Client: Which surface does this 68-residue minibinder cover on its target, a DUF1499 domain-containing protein from a Nitrospirales bacterium?

The target sequence, possibly one domain of the protein, is: MKAKTSFHDALPPCPDRPNCVSSQATDSSHFIEPIQFPGSPADAWAVLKFALQSLPRTRVIEESGWYLRAEVKSRVFGFIDDVEFLLDVQKGVIHVRSASRIGYGDLGVNRNRIEHVRKMFR

The starting binder is: QRLRLSPRQQRRFMRMIRRFRRHHPRSLSSDALSRIRRILRRFVRRTDSSVSDADLDALVEQAERLLR

Structure prediction before any mutation:
């Protein structure tokens, strides 16, 4: 279980399963680039929140400061993926984590989800 | 000519815009609005792939006026 109140400028690490990507991971199999954005952090955060509202079966569960967590349900069996975002004002990026709660693999769904969101900042 | 979407789809789009506006009352930069406009276009097209470009443009323009 991840520390639910841990908002000390870091997202939870990925478990040792191929169903998680994180911009703060140190290994290449879990690593994904953070989202870079033009303009102000506030504008970027607004774009992110609008983007999440446009995604199917996505519900924002928690938002505090520059942190946001959403749940994404699969269409067929209702499996839940957790998607988290943490904006780092100093580096000017949005750190990301997308992970499935159950199962071993994810057929690239978590990585594809983050890449889909990244395109909305271009 | 206005939207040619079903009433259910129109309510869905309007709910999405109103929810966003409620949490972001201040004005957005033109760059942010441009990105939101592209996101909305993709969302509408995914919801109803038969919407003409003209109707899509009209919907997006209407939504953008609410976001200002």
């Amino acid at each position: 279980m991840k520390a639910k109140t841990s908002f000390h400028d870091a997202l939870p690490p990925c478990p040792d399963r191929p169903n998680c990507v994180s911009s703060q991971a140190t290994d290449s199999s879990h690593f994904i680039e953070p989202i870079q954005f033009p303009g102000s952090p506030a504008d970027a955060w607004a774009v992110l929140k609008f983007a999440l509202q446009s995604l199917p079966r996505t519900r924002v569960i928690e938002e505090s400061g520059w942190y946001l967590r959403a749940e994404v349900k699969s269409r067929v069996f209702g499996f839940i993926d957790d998607v988290e975002f943490l904006l780092d004002v100093q580096k000017g990026v949005i750190h990301v984590r997308s992970a499935s709660r159950i199962g071993y693999g994810d057929l690239g769904v978590n990585r594809n989800r983050i890449e889909h969101v990244r395109k909305m900042f271009r | 000519q206005r939207l040619r979407l079903s009433p259910r789809q129109q309510r869905r789009f309007m709910r999405m815009i109103r929810r966003f506006r409620r949490h972001h009352p201040r004005s957005l930069s033109s760059d942010a609005l441009s990105r939101i406009r592209r996101i909305l276009r993709r969302f509408v097209r995914r919801t109803d792939s038969s919407v003409s470009d003209a109707d899509l443009d009209a919907l997006v323009e209407q939504a953008e006026r609410l976001l200002r």

Consultant: It covers one face of a target helix running from Ala42 to Ser54, along with nearby Pro38 and the C-terminal Met120, Phe121 and Arg122. The structures and binding effects discussed here are all computed, not measured.

The target's Phe50 lies in the middle, surrounded by Met16, Ile17 and Phe20 from the binder's first helix and Ile36, Ile39 and Leu40 from its second. In the loop between those helices, the binder's His24 and Ser29 hydrogen-bond to the target's Lys49 and Asp43, respectively.

Client: What does R35P do in the first round?

Consultant: Predicted affinity is about the same, so the starting design remains the baseline. The binder's Arg35 lies against the target's Pro38, Val47 and Phe121 and hydrogen-bonds to the Phe121 backbone. Proline keeps only the Val47 contact. Elsewhere, the binder's Met16 loses touch with the target's Phe50, and its Asp31 comes near the like-charged Asp43 of the target. These changes cost surprisingly little, suggesting that the arginine's long reach is dispensable.

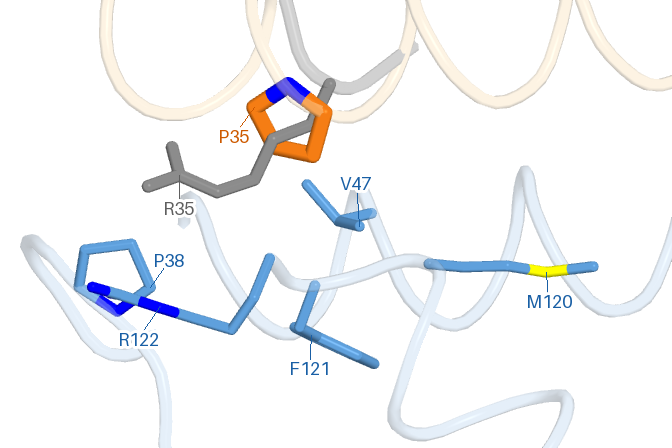
R35P beside the target's Pro38, Val47 and Phe121, with the old side chain gray, the new one orange and target residues blue. Each close-up shows one of several predicted models, with close polar atoms joined by dashes; the text goes by what most predictions agree on, which may be fewer bonds.

Client: What about L28F, in the binder's loop?

Consultant: It is expected to hurt binding. Leu28 only grazes the target's Asp43 and Ala46, and with phenylalanine the binder has no reliable placement. A rigid ring may be awkward at this partly polar edge, though that is an inference.

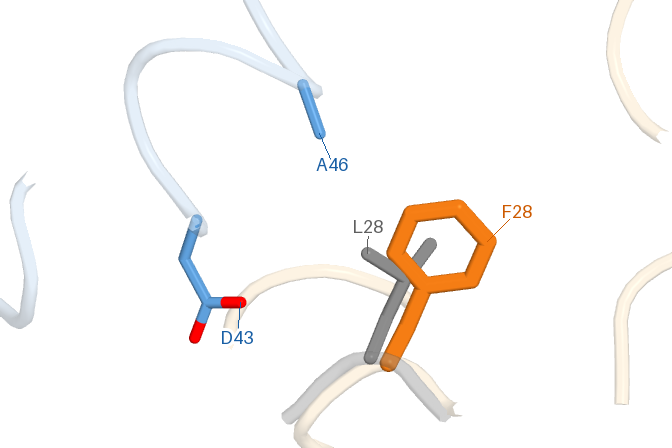
L28F with the target's Asp43 and Ala46.

Client: And L28Y at the same position?

Consultant: This variant is also predicted to bind more weakly than the baseline. Tyrosine adds a hydroxyl that could in principle bond to the target's Asp43, yet leucine's light contact again gives way to an uncertain arrangement. The aromatic bulk common to both replacements is the likely problem.

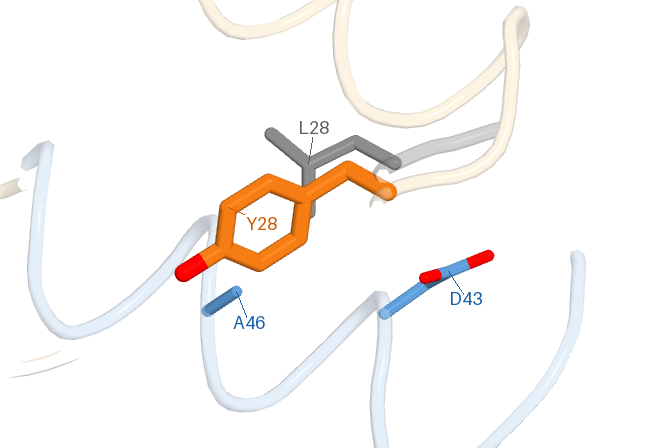
L28Y with the target's Asp43 and Ala46.

Client: How does L40V fare?

Consultant: Predicted affinity is much lower. The binder's Leu40 rests against the target's Phe50, while the valine variant yields no dependable complex. Valine is shorter and branches next to the backbone, which helices tend to dislike. It may fall short of the ring, unsettle the second helix, or both.

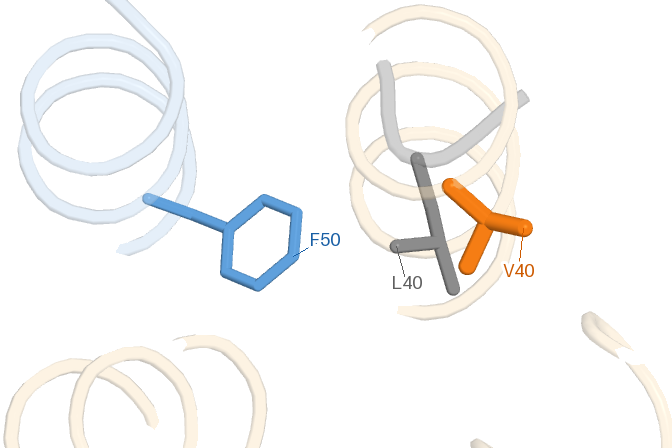
L40V overlaid on the earlier design's pose, with the target's Phe50.

Client: What happens with R35S?

Consultant: Binding is predicted to stay roughly level, and the baseline stands. Like proline, serine touches the target's Val47 but gives up Pro38 and Phe121, including the backbone hydrogen bond. The binder's Arg19 also gains a contact with the target's Gln53. Two quite different small residues can stand in for arginine, so its extra contacts appear to add little.

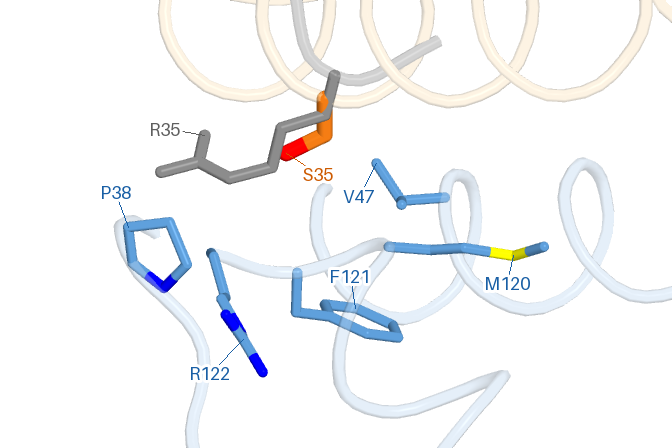
R35S with the target's Pro38, Val47 and Phe121.

Client: Does V44L, in the binder's second helix, change anything?

Consultant: It is predicted to impair binding. Val44 has no consistent contact with the target, yet with leucine the binder's position becomes uncertain. The contacts don't explain this, though a larger side chain might disturb how the binder's own helices fit together.

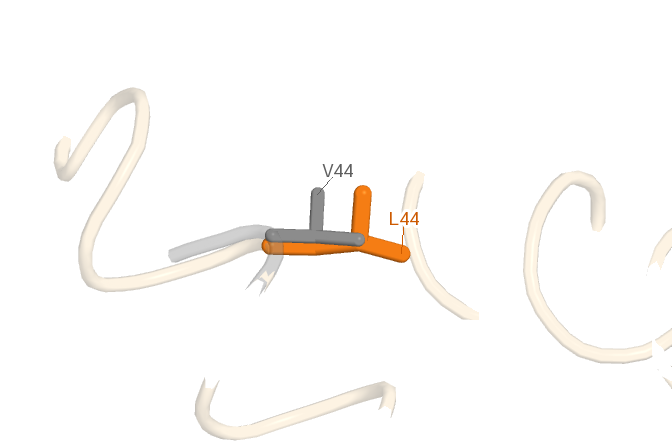
V44L, with no target residue close enough to be drawn.

Client: What comes of the pair F20P/I39V?

Consultant: Together they are expected to hurt badly. In the baseline, the binder's Phe20 covers the target's Ala46 and Phe50, and its Ile39 meets the target's Phe50, Ala51 and Met120. The variant has no trustworthy bound arrangement. Proline removes an aromatic ring and can break a helix, while valine trims a hydrophobic contact. Either could contribute, and this round cannot divide the blame.

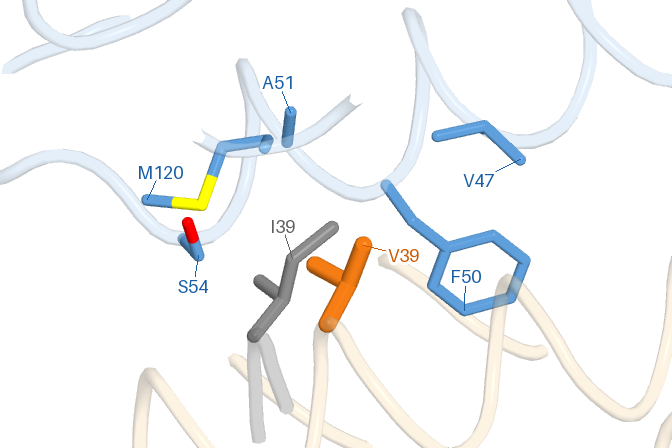
I39V with the target's Val47, Phe50, Ala51, Ser54 and Met120.

Client: The binder's Ala32 sits against the target's Asp43. What does A32K do there?

Consultant: The variant is predicted to bind far more weakly. Lysine beside aspartate might suggest a salt bridge, but no convincing complex emerges. Alanine's methyl group already reaches Asp43, so there is probably too little room for a long side chain, even one of complementary charge.

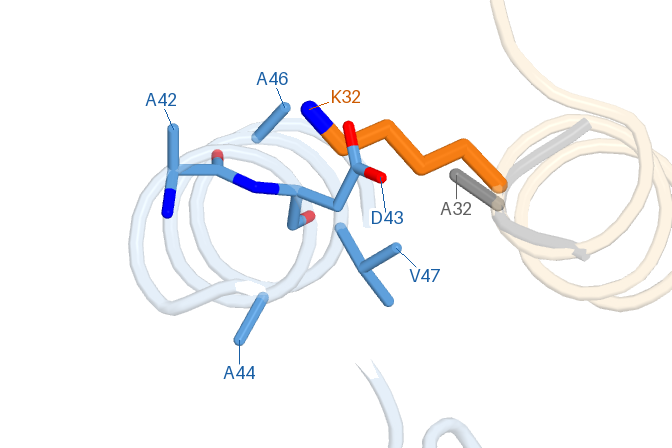
A32K overlaid on the earlier design's pose, with the target's Ala42, Asp43, Ala46 and Val47.

Client: How about H24N?

Consultant: It is predicted to improve binding greatly, and this design becomes the baseline. The binder's His24 leans on the target's Ala46 and Lys49 and hydrogen-bonds to the lysine. Asparagine keeps the hydrogen bond without that packing, and the binder's Phe20 now touches Lys49 too. Plausibly, the compact amide satisfies the lysine's charged tip while letting the phenylalanine settle against its hydrocarbon stem.

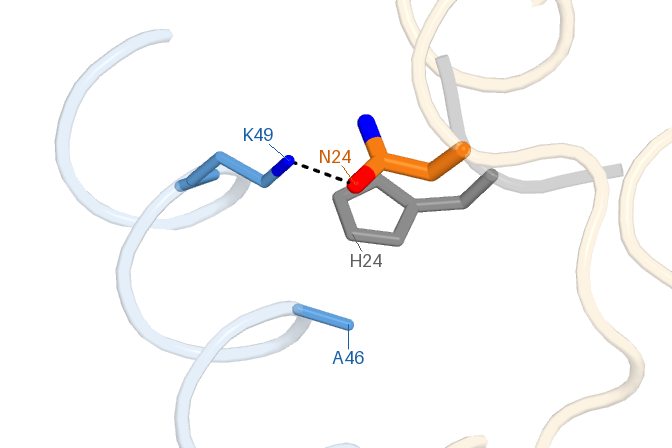
H24N with the target's Ala46 and Lys49.

Client: With Asn24 in place, what does I36F do?

Consultant: Predicted affinity drops sharply. In this baseline, the binder's Ile36 nestles against the target's Val47 and Phe50, whereas phenylalanine leaves the binding mode unresolved. Both side chains are hydrophobic, so shape is the probable cause: a broad, flat ring may not fit where isoleucine does.

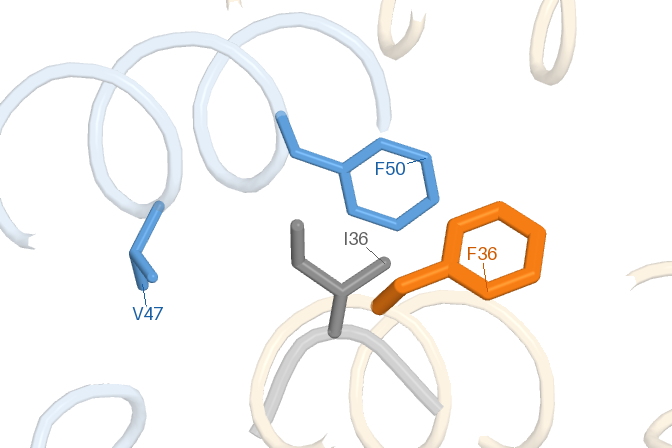
I36F overlaid on the earlier design's pose, with the target's Val47 and Phe50.

Client: And L40M/L66I?

Consultant: The pair is expected to help, and both replacements join Asn24 in the baseline. The binder's Met40 touches the target's Phe50, as leucine does. Position 66, in the binder's third helix, makes no lasting target contact with either side chain. Flexible methionine may mold itself to the ring better, which would fit valine's poor showing there. However, Ile66 could act through the binder's fold, so neither can take the credit alone.

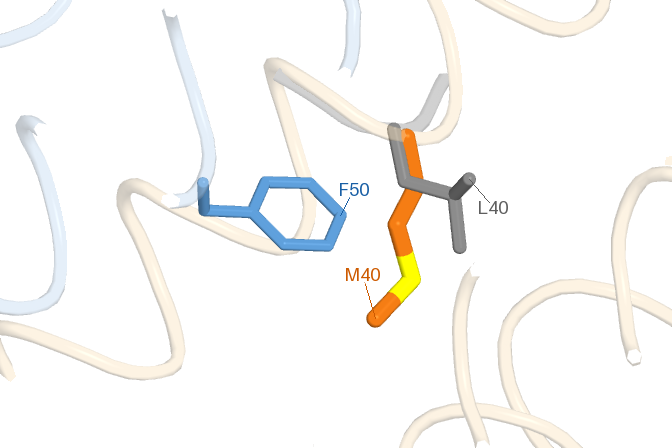
L40M with the target's Phe50.

Client: What is the outcome of I36F on this baseline?

Consultant: It is again predicted to impair binding severely. Isoleucine's contacts with the target's Val47 and Phe50 give way to a complex that cannot be placed with confidence. Having flexible Met40 one helical turn away in the binder apparently makes no room for the ring.

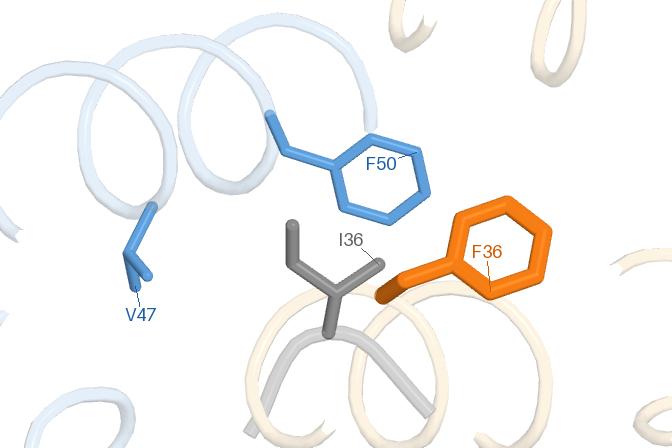
I36F superposed on the earlier design's pose, beside the target's Val47 and Phe50.

Client: What about D55N, in the binder's third helix?

Consultant: That design is predicted to bind more tightly, so Asn55 is carried into the baseline. Neither aspartate nor asparagine stays in touch with the target, which leaves the gain unexplained by contacts. The replacement removes a negative charge with little change in shape, so any benefit may come through the binder's own structure or longer-range electrostatics.

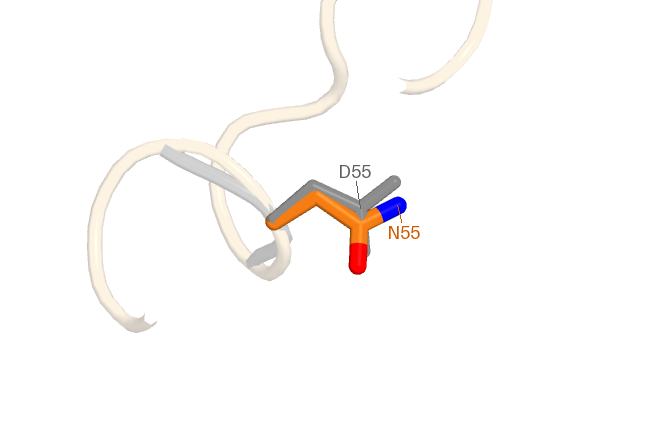
D55N, with no target residue near enough to be shown.

Client: And I36F once Asn55 is present?

Consultant: Predicted affinity is much lower here too. The binder's Ile36 still meets the target's Val47 and Phe50, and the phenylalanine variant still has no reliable placement. The same result across these baselines points to a local limit on shape.

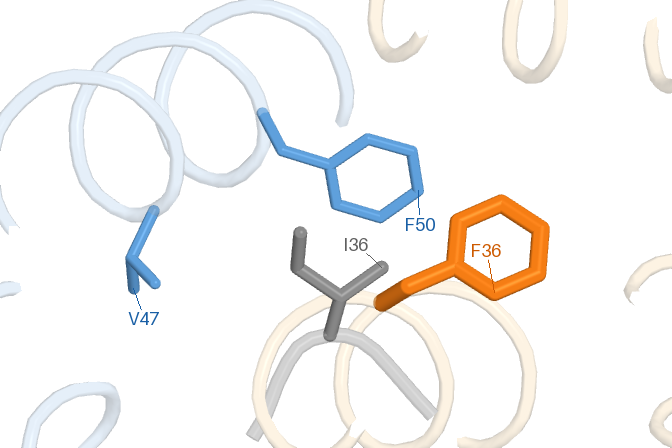
I36F laid over the earlier design's pose, next to the target's Val47 and Phe50.

Client: How does A32V compare with the baseline?

Consultant: It is expected to hurt. Valine keeps alanine's contact with the target's Asp43, but other binder residues lose theirs: Phe20 with the target's Ala46, Arg35 with Phe121, and Ile36 with Val47. The added bulk seems to prop the surfaces apart, consistent with the crowding inferred for lysine.

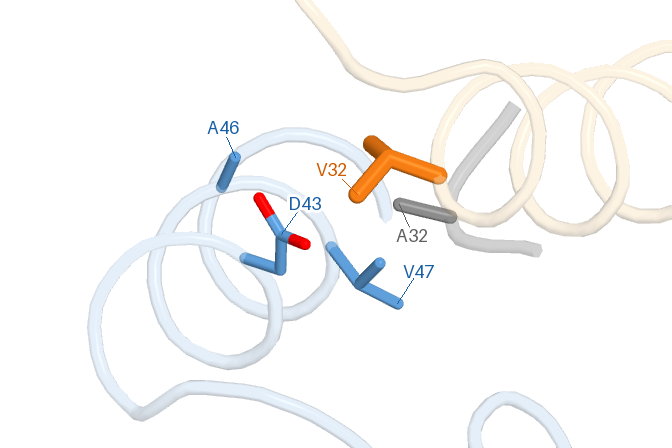
A32V with the target's Asp43, Ala46 and Val47.

Client: What does R38M do?

Consultant: Predicted binding is essentially unchanged, and the baseline keeps arginine. The binder's Arg38 hydrogen-bonds to the backbone of the target's Arg122, while methionine makes no persistent contact. That bond lies at the end of the target chain, where exposure to water and mobility may limit its value.

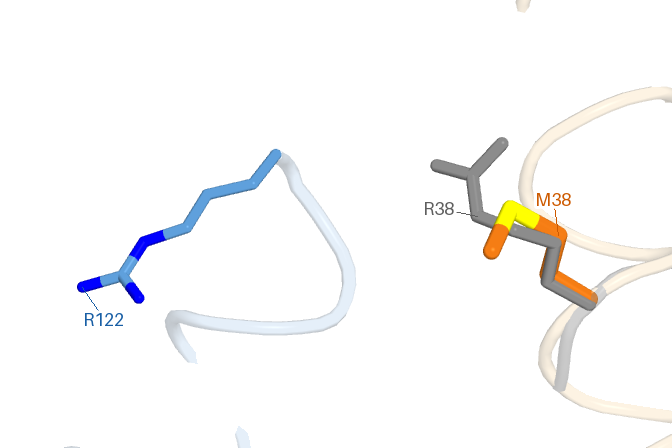
R38M with the target's Arg122.

Client: And A32V/D48N together?

Consultant: The pair is predicted to bind more weakly than the baseline. The binder's Val32 touches the target's Val47 as well as Asp43, but Phe20, Arg26 and Ile36 in the binder lose the target's Ala46, Ala42 and Val47, respectively. Binder position 48, in a loop, has no regular target contact before or after. Since A32V alone is also unfavorable, valine is the likely cause, and Asn48 does not rescue it.

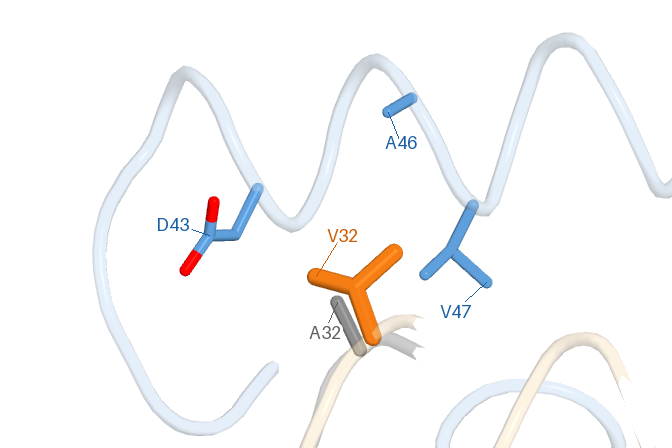
A32V beside the target's Asp43, Ala46 and Val47.

Client: Which design comes out best overall?

Consultant: The one carrying H24N/L40M/D55N/L66I, whose predicted affinity is much higher than the starting design's. Its interface is confidently modelled and includes a salt bridge from the binder's Arg26 to the target's Asp43, plus a hydrogen bond from the binder's Arg46 to the backbone of the target's Ser54.

Its sequence is: QRLRLSPRQQRRFMRMIRRFRRHNPRSLSSDALSRIRRIMRRFVRRTDSSVSDANLDALVEQAERILR

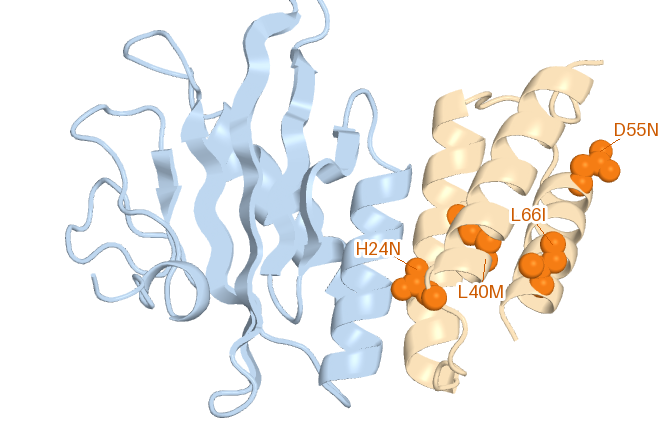
The whole final complex, with the target pale blue, the binder pale orange and side chains that differ from the start as orange spheres.

Client: So what does this target want from a binder?

Consultant: The predictions favor a closely fitted hydrophobic pocket around the target's Phe50, formed by the binder's Met16, Ile17, Phe20, Ile36, Ile39 and Met40. Position 36 suits isoleucine over an aromatic ring, and position 40 suits leucine or methionine over valine. At the rim, they favor compact, polar asparagine at binder position 24 to meet the target's Lys49, and tiny alanine at 32 against the target's Asp43. The binder's arginines at 35 and 38 each appear replaceable.

Away from the interface, the models prefer Asn55 and Val44 in the binder, while Ile66 is supported only alongside Met40. They argue against aromatic rings at binder position 28, added bulk at 32, and the combination of Pro20 with Val39.